User: A binder at this site on dolichol kinase from Alphaproteobacteria has to cover small hydrophobic side chains while accommodating charged neighbors and a polar loop. What chemistry suits that mixture?

Target: MATQALNVTNPDFKTKNGISAADRKKIAEALGVVLADTYMLFIKTQGVHWNVTGPTFMGVHTLTEEQYENMYQAIDGLAERIRALGHKAPASYTKYGELSSIRDKDEVQTVQQMLDMLIADHETAVLNMRAATEWCEAKNDYVTADMLTARMSWHEQAVWMLKSMASN

Starting minibinder: SKLEEILEFLADNIDNKKKFLDKLIENLTDEELEAIKKFGEENQDDPLIVLFVVGIISEYERLQ

Here is the predicted structure of the unmutated complex.
């Protein structure tokens, strides 16, 4: 009698994780917003890394590299959680611009303006992550909530680091 | 009214924050913001609405 032990190609909607199909869809939508915010911030952080000049160059250049590398790695985890919940991850620049609360503006001129922009964008991302976390917990998706809590912790530390560079 | 237009725009474009943030946010009044907050509270079971409203509040406060 053959077993189905390797039937790993079954449709995602058959996941038995204790979260309803309707709730998984809504959680995936919330994660789509978080993914879009993270991508927008990743690009803007790279932009600061490339374009910064002046006496604080090495500090800002090094810090922003570490920060965009963290966000690059986090993007895959966010997208794959959406997949694990049974839905396609948003995967286009246009879609990220539509979903994100982070504005697609690159008009900053000074290092102070660059740092202030990144700080504000991290803070916006954290607010969205906090709201998404509360939503996930309300639906008993503690795995997604734990992931988002870890992201919030990192982004709050990133804000502290950026503010410390900006304070002088 | 402008308030009715804003709420209809928000409901019709819940998956596209860019239109709202690019075109409407800078002229939003405190009264309109409060109505948007109430819309979010009335639709707490829809995460796209909730996160849209969070994003609007965050940007409004940044622009003040």
């Amino acid at each position: 009698m053959a077993t189905q032990a390797l039937n790993v190609t079954n449709p995602d909607f058959k996941t038995k994780n204790g979260i309803s199909a309707a709730d998984r869809k809504k959680i995936a939508e919330a994660l789509g917003v978080v993914l879009a915010d993270t991508y927008m911030l990743f690009i803007k952080t790279q932009g600061v890394h490339w374009n910064v000049t002046g006496p604080t160059f090495m500090g800002v250049h090094t810090l922003t590299e570490e920060q965009y590398e963290n966000m690059y790695q986090a993007i895959d985890g966010l997208a794959e959680r959406i997949r694990a919940l049974g839905h396609k991850a948003p995967a286009s620049y246009t879609k990220y611009g539509e979903l994100s609360s982070i504005r697609d503006k690159d008009e900053v001129q000074t290092v102070q303006q660059m740092l202030d922009m990144l700080i504000a964008d991290h803070e916006t991302a954290v607010l969205n992550m906090r709201a998404a976390t509360e939503w996930c917990e309300a639906k008993n998706d503690y795995v997604t909530a734990d992931m988002l809590t870890a992201r919030m912790s990192w982004h709050e530390q990133a804000v502290w680091m950026l503010k410390s560079m900006a304070s002088n | 009214s402008k308030l009715e237009e804003i709420l209809e725009f928000l409901a019709d474009n819940i998956d596209n924050k860019k239109k709202f943030l690019d075109k409407l946010i800078e002229n939003l009044t405190d009264e309109e913001l409060e109505a948007i907050k109430k819309f979010g509270e009335e639709n707490q079971d829809d995460p796209l609405i909730v996160l849209f409203v969070v994003g609007i509040i965050s940007e409004y406060e940044r622009l003040q």

Model: In the starting model, the binder's fourth helix lies against target helices, while its second meets the loop at target S100 and S101. All structures and effects on binding here are computed, not measured.

User: The first candidate is L10V/Q44W/E59Q. Binder L10 has no steady contact, Q44 grazes target W135, and E59 forms a salt bridge with target R103. What happens?

Model: It is predicted to bind far more tightly and becomes the working design. W44 makes a backbone hydrogen bond to target W135, Q59 hydrogen-bonds to target T124 and the S101 backbone, and V10 makes no steady contact. The new bonds may outweigh the lost salt bridge, but no single mutation can be credited.

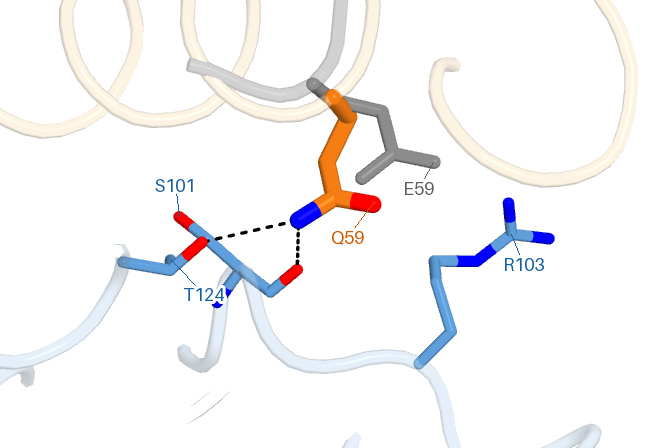
E59Q (old side chain gray, new orange) with target S101, R103 and T124 (blue). Only one of the repeated predictions is pictured each time, with dashes for its possible hydrogen bonds; only those that persist from model to model count as bonds in the text.

User: What about K18L/D46L/L51R? K18 touches target G97, D46 brushes target W135, and L51 rests against target A30, V33 and N128.

Model: The calculation strongly disfavors it and finds no reliable pose. Putting a charge on a largely hydrophobic patch is one plausible cause.

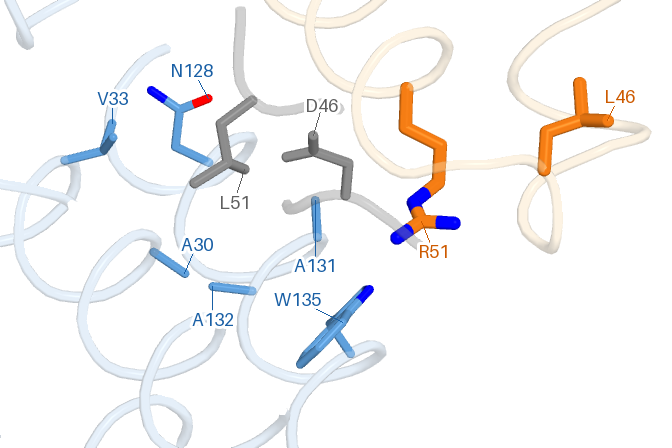
L51R and D46L overlaid on the earlier pose, near target A30, V33 and W135.

User: And L51R alone, at that same patch?

Model: This is predicted to weaken binding greatly. Arginine still touches target V33 but bonds to target E98 and S101, and the pose shifts, costing binder D15, N16 and K17 contacts. The patch apparently suits a nonpolar side chain.

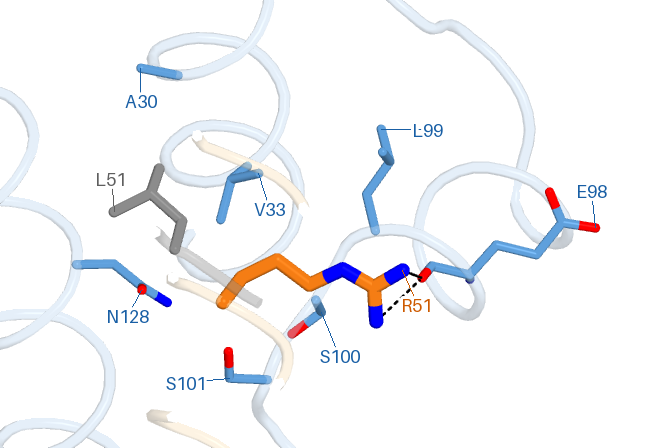
L51R with target A30, V33, E98 and S101.

User: How does K17Q/P47W/V54Y fare? K17 hydrogen-bonds to target E98, L99 and S101; P47 meets target K26, A30 and W135; V54 meets target L127 and N128.

Model: It underperforms badly in silico, with no dependable placement. Two large aromatics may crowd the helical interface, and glutamine may not reproduce lysine's bonds.

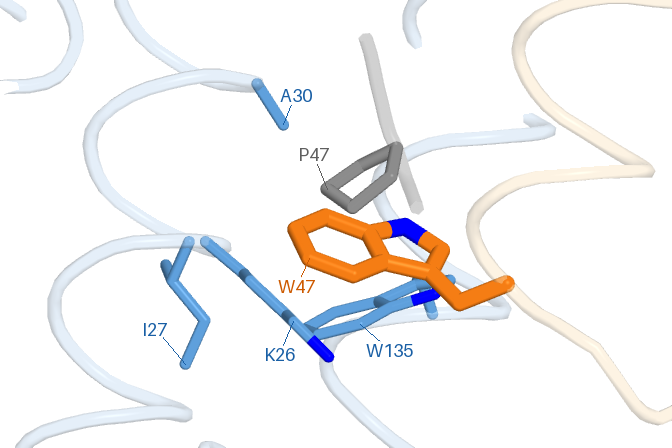
P47W overlaid on the earlier pose, near target K26, A30 and W135.

User: Consider K17Y/L21R/W44K. K17 holds the target loop, L21 lies against target S101 and R103, and W44 bonds to target W135.

Model: Binding is predicted to diminish sharply, and no clear pose emerges. Disrupted loop contacts could explain it, including repulsion between the new arginine and target R103.

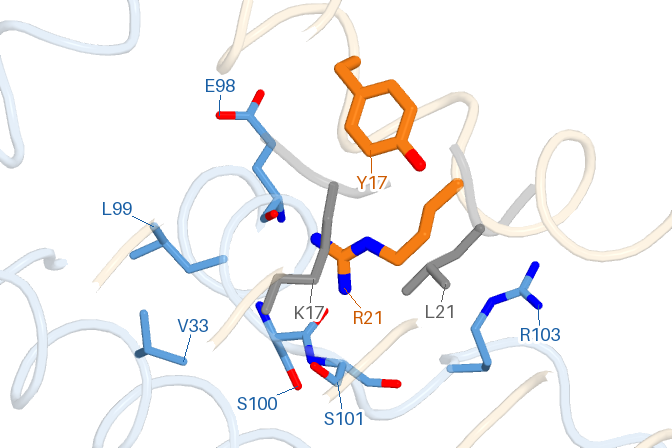
K17Y and L21R overlaid on the earlier pose, near target S101 and R103.

User: What of I56V, in the fourth helix? I56 has no steady target contact.

Model: It outperforms the working design in silico and takes its place. Valine has no steady contact either, and binder K17 loses some packing against target S100 and S101, so the contacts don't explain the gain.

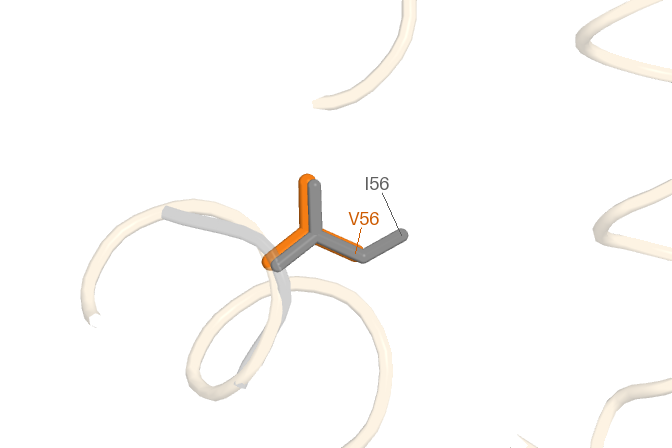
I56V, with no target residue close enough to draw.

User: Next is K17Y/L21R/K23R. K17 and L21 engage the target loop, while K23 has no lasting target partner.

Model: It is predicted to bind much more weakly and lacks a trustworthy pose. The two loop-facing mutations are the likelier culprits.

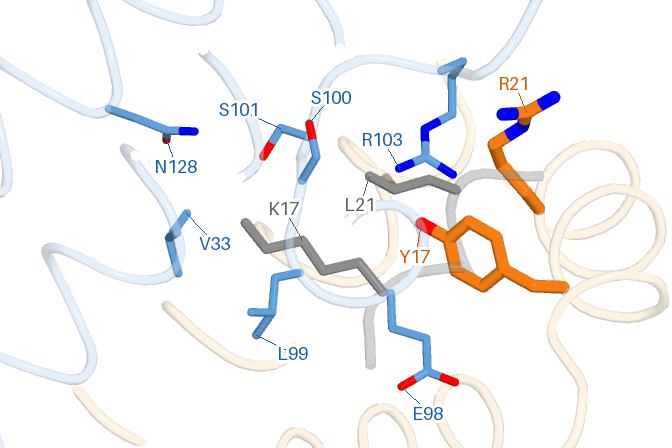
K17Y and L21R overlaid on the earlier pose, near target E98, S101 and R103.

User: And D15W/K18E/V50M? D15 forms a salt bridge with target K95, K18 skims target G97, E98 and R103, and V50 grazes target A131.

Model: The calculation heavily disfavors it. W15 now touches target E29 and L99, and M50 target A131 and W135, but the salt bridge is gone and E18 sits near target E98. The added packing seemingly cannot offset poorer electrostatics.

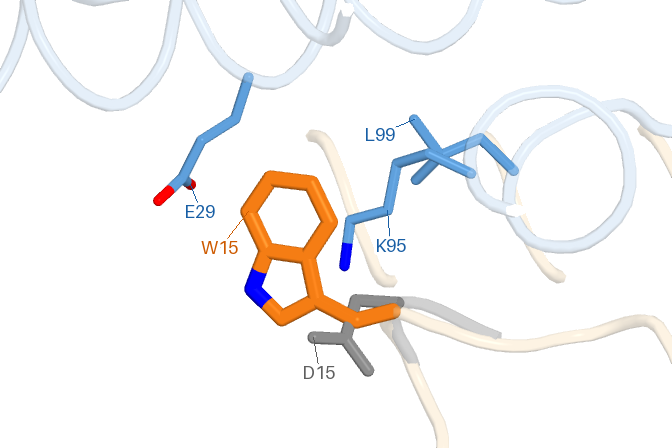
D15W with target E29, K95 and L99.

User: What does D22G/D45N/L51I do? D22 pairs with target R103, D45 with target K26 and K139, and L51 covers the hydrophobic patch.

Model: It is predicted to weaken binding severely, leaving the pose uncertain. Removing two carboxylates forfeits their salt bridges, and glycine may also loosen the second helix.

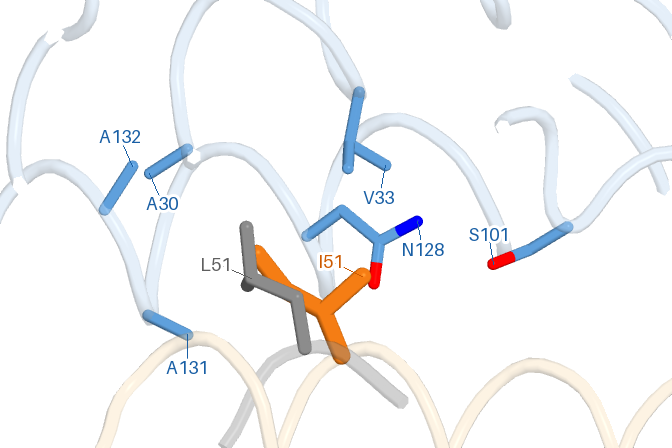
L51I with target A30, V33 and N128.

User: How about D15E/L21V/D22T? D15 pairs with target K95, L21 touches target S101 and R103, and D22 pairs with that arginine.

Model: This candidate underperforms by a wide margin in silico, without a settled pose. Glutamate keeps the charge but changes the reach, while beta-branched valine and threonine may suit the helix poorly.

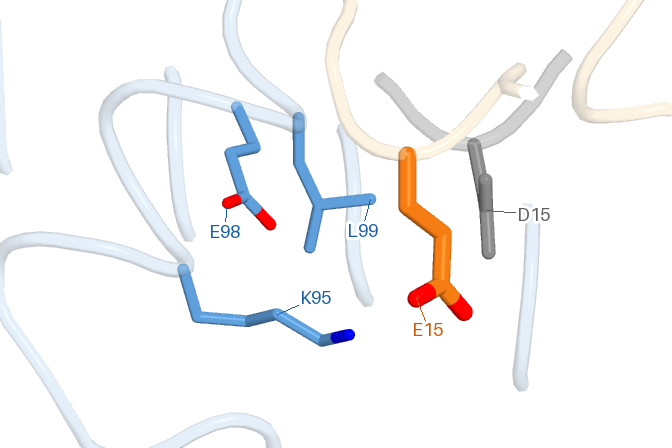
D15E with target K95, E98 and L99.

User: What about K17Y by itself? The lysine bonds to target S101 and the backbones of target E98 and L99.

Model: That alone is predicted to diminish binding drastically, and no reliable pose remains. A slender, amine-tipped chain probably fits this loop where a bulky ring cannot. This could also account for the earlier candidates containing K17Y.

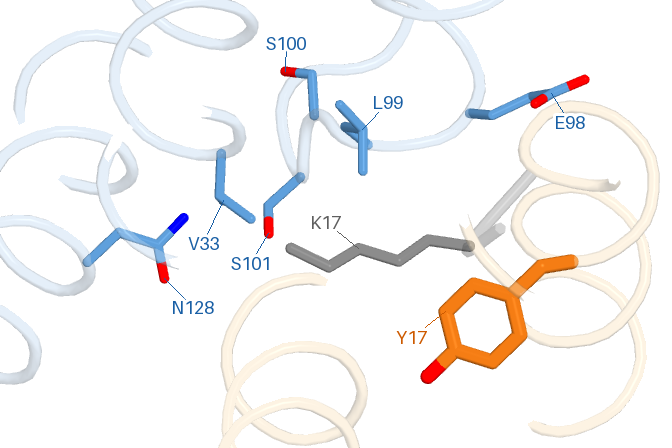
K17Y overlaid on the earlier pose, near target E98, L99 and S101.

User: And K17H/V54Y/G55N? K17 bonds to the loop, V54 meets target L127 and N128, and G55 lightly touches target S101 and N128.

Model: It is strongly disfavored by the calculation, which cannot place it reliably. Histidine lacks lysine's reach, and the two larger residues may hold the fourth helix off the target.

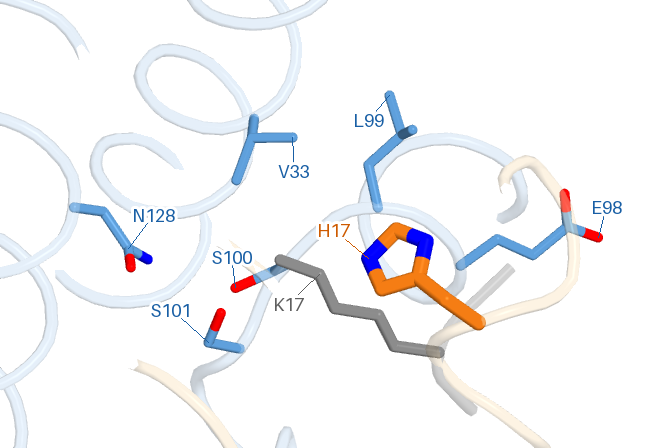
K17H with target E98, L99 and S101.

User: Take K17Y/W44K/Y60F. K17 bonds to the loop, W44 to target W135, and Y60 has no steady contact.

Model: Much weaker binding is predicted, with no convincing pose. K17Y does that alone, so little can be inferred about the other two.

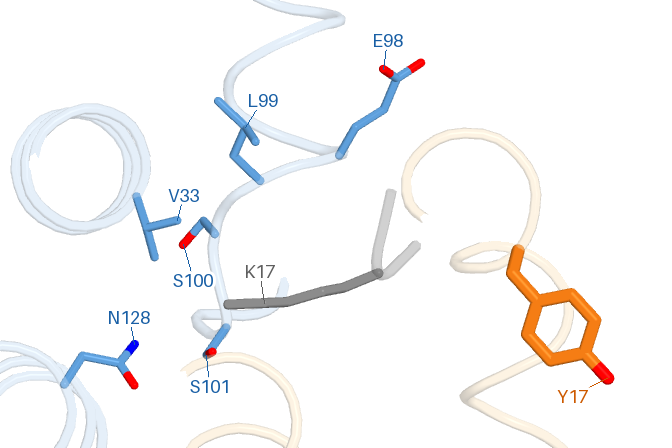
K17Y overlaid on the earlier pose, near target L99, S100 and S101.

User: What happens with P47K/L51I/R62V? P47 touches target K26 and W135, L51 covers the hydrophobic patch, and R62 touches target A120 and pairs with target D121.

Model: It greatly underperforms in silico, and its placement is unresolved. Lysine may repel target K26, isoleucine may fit the patch differently, and valine cannot keep the salt bridge.

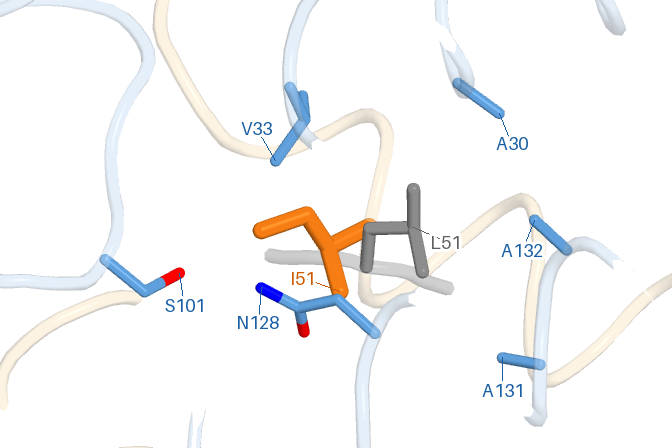
L51I with target A30, V33 and A131.

User: And L21F/D45E/R62M? L21 contacts target S101 and R103, D45 pairs with target K26 and K139, and R62 with target D121.

Model: The calculation disfavors it by a large margin. F21 keeps target S101, E45 its backbone bond to target K26, and M62 its packing against target A120, but the salt bridges from positions 45 and 62 vanish. Their loss may outweigh a new one between binder E26 and target R103.

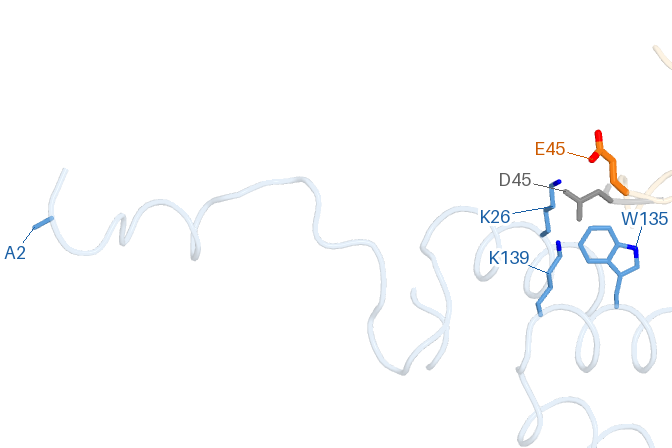
D45E with target K26, W135 and K139.

User: What about N16H? This binder loop residue leans against target E98.

Model: It is predicted to bind far more weakly, with no dependable pose. That contact hardly explains so large an effect; perhaps asparagine supports the turn that positions binder K17.

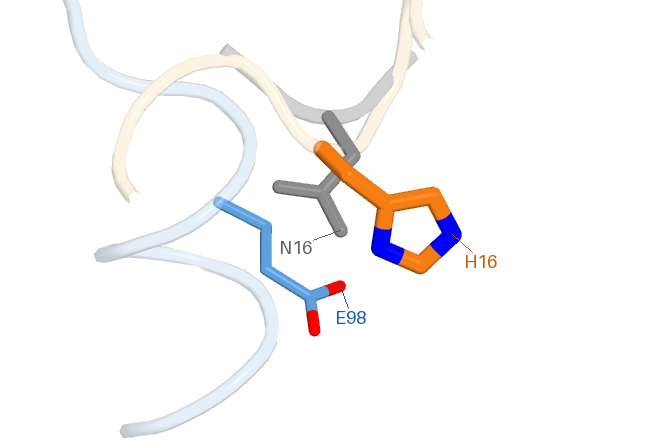
N16H with target E98.

User: And G55L, where glycine just brushes target S101 and N128?

Model: It is predicted to weaken binding substantially, and no clear pose is found. The helix probably passes too close to the target to admit leucine.

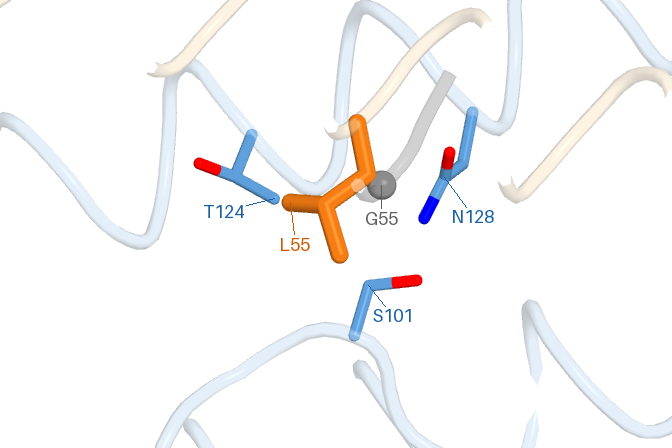
G55L with target S101, T124 and N128.

User: Which design ranks highest overall?

Model: The one carrying L10V/Q44W/I56V/E59Q, which has a confidently modelled interface and is predicted to bind far more tightly than the start.

Its sequence: SKLEEILEFVADNIDNKKKFLDKLIENLTDEELEAIKKFGEENWDDPLIVLFVVGVISQYERLQ

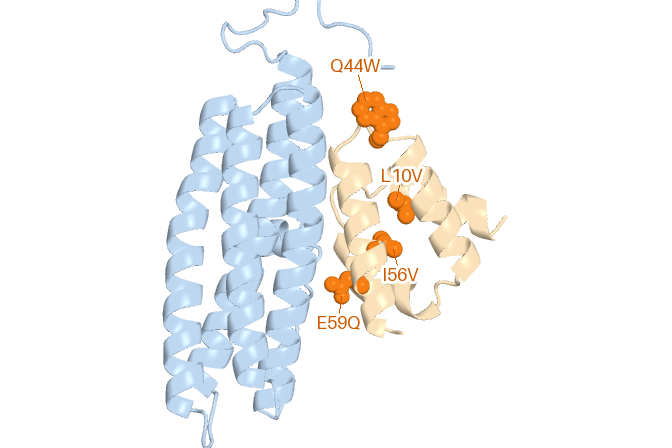
The final complex, with the target pale blue, the binder pale orange and mutated side chains as orange spheres.

User: So what does this target want from a binder?

Model: At the target loop, the predictions favor binder N16 and K17, with L21 packing alongside. Along the target helices, they favor nonpolar L51 against target A30 and V33, and tiny G55 where space looks tight. Single mutations support the choices at 16, 17, 51 and 55, as well as V56, whose benefit is unexplained.

Grouped mutations give less direct support to compact P47 and V54, to W44 and neutral, hydrogen-bonding Q59, and to complementary charges: binder D15, D22, D45 and R62 facing target K95, R103, K26 with K139, and D121, respectively. The predictions argue against rings at binder positions 16 and 17, arginine at 51, bulk at 55, and trading salt bridges for hydrophobic contact.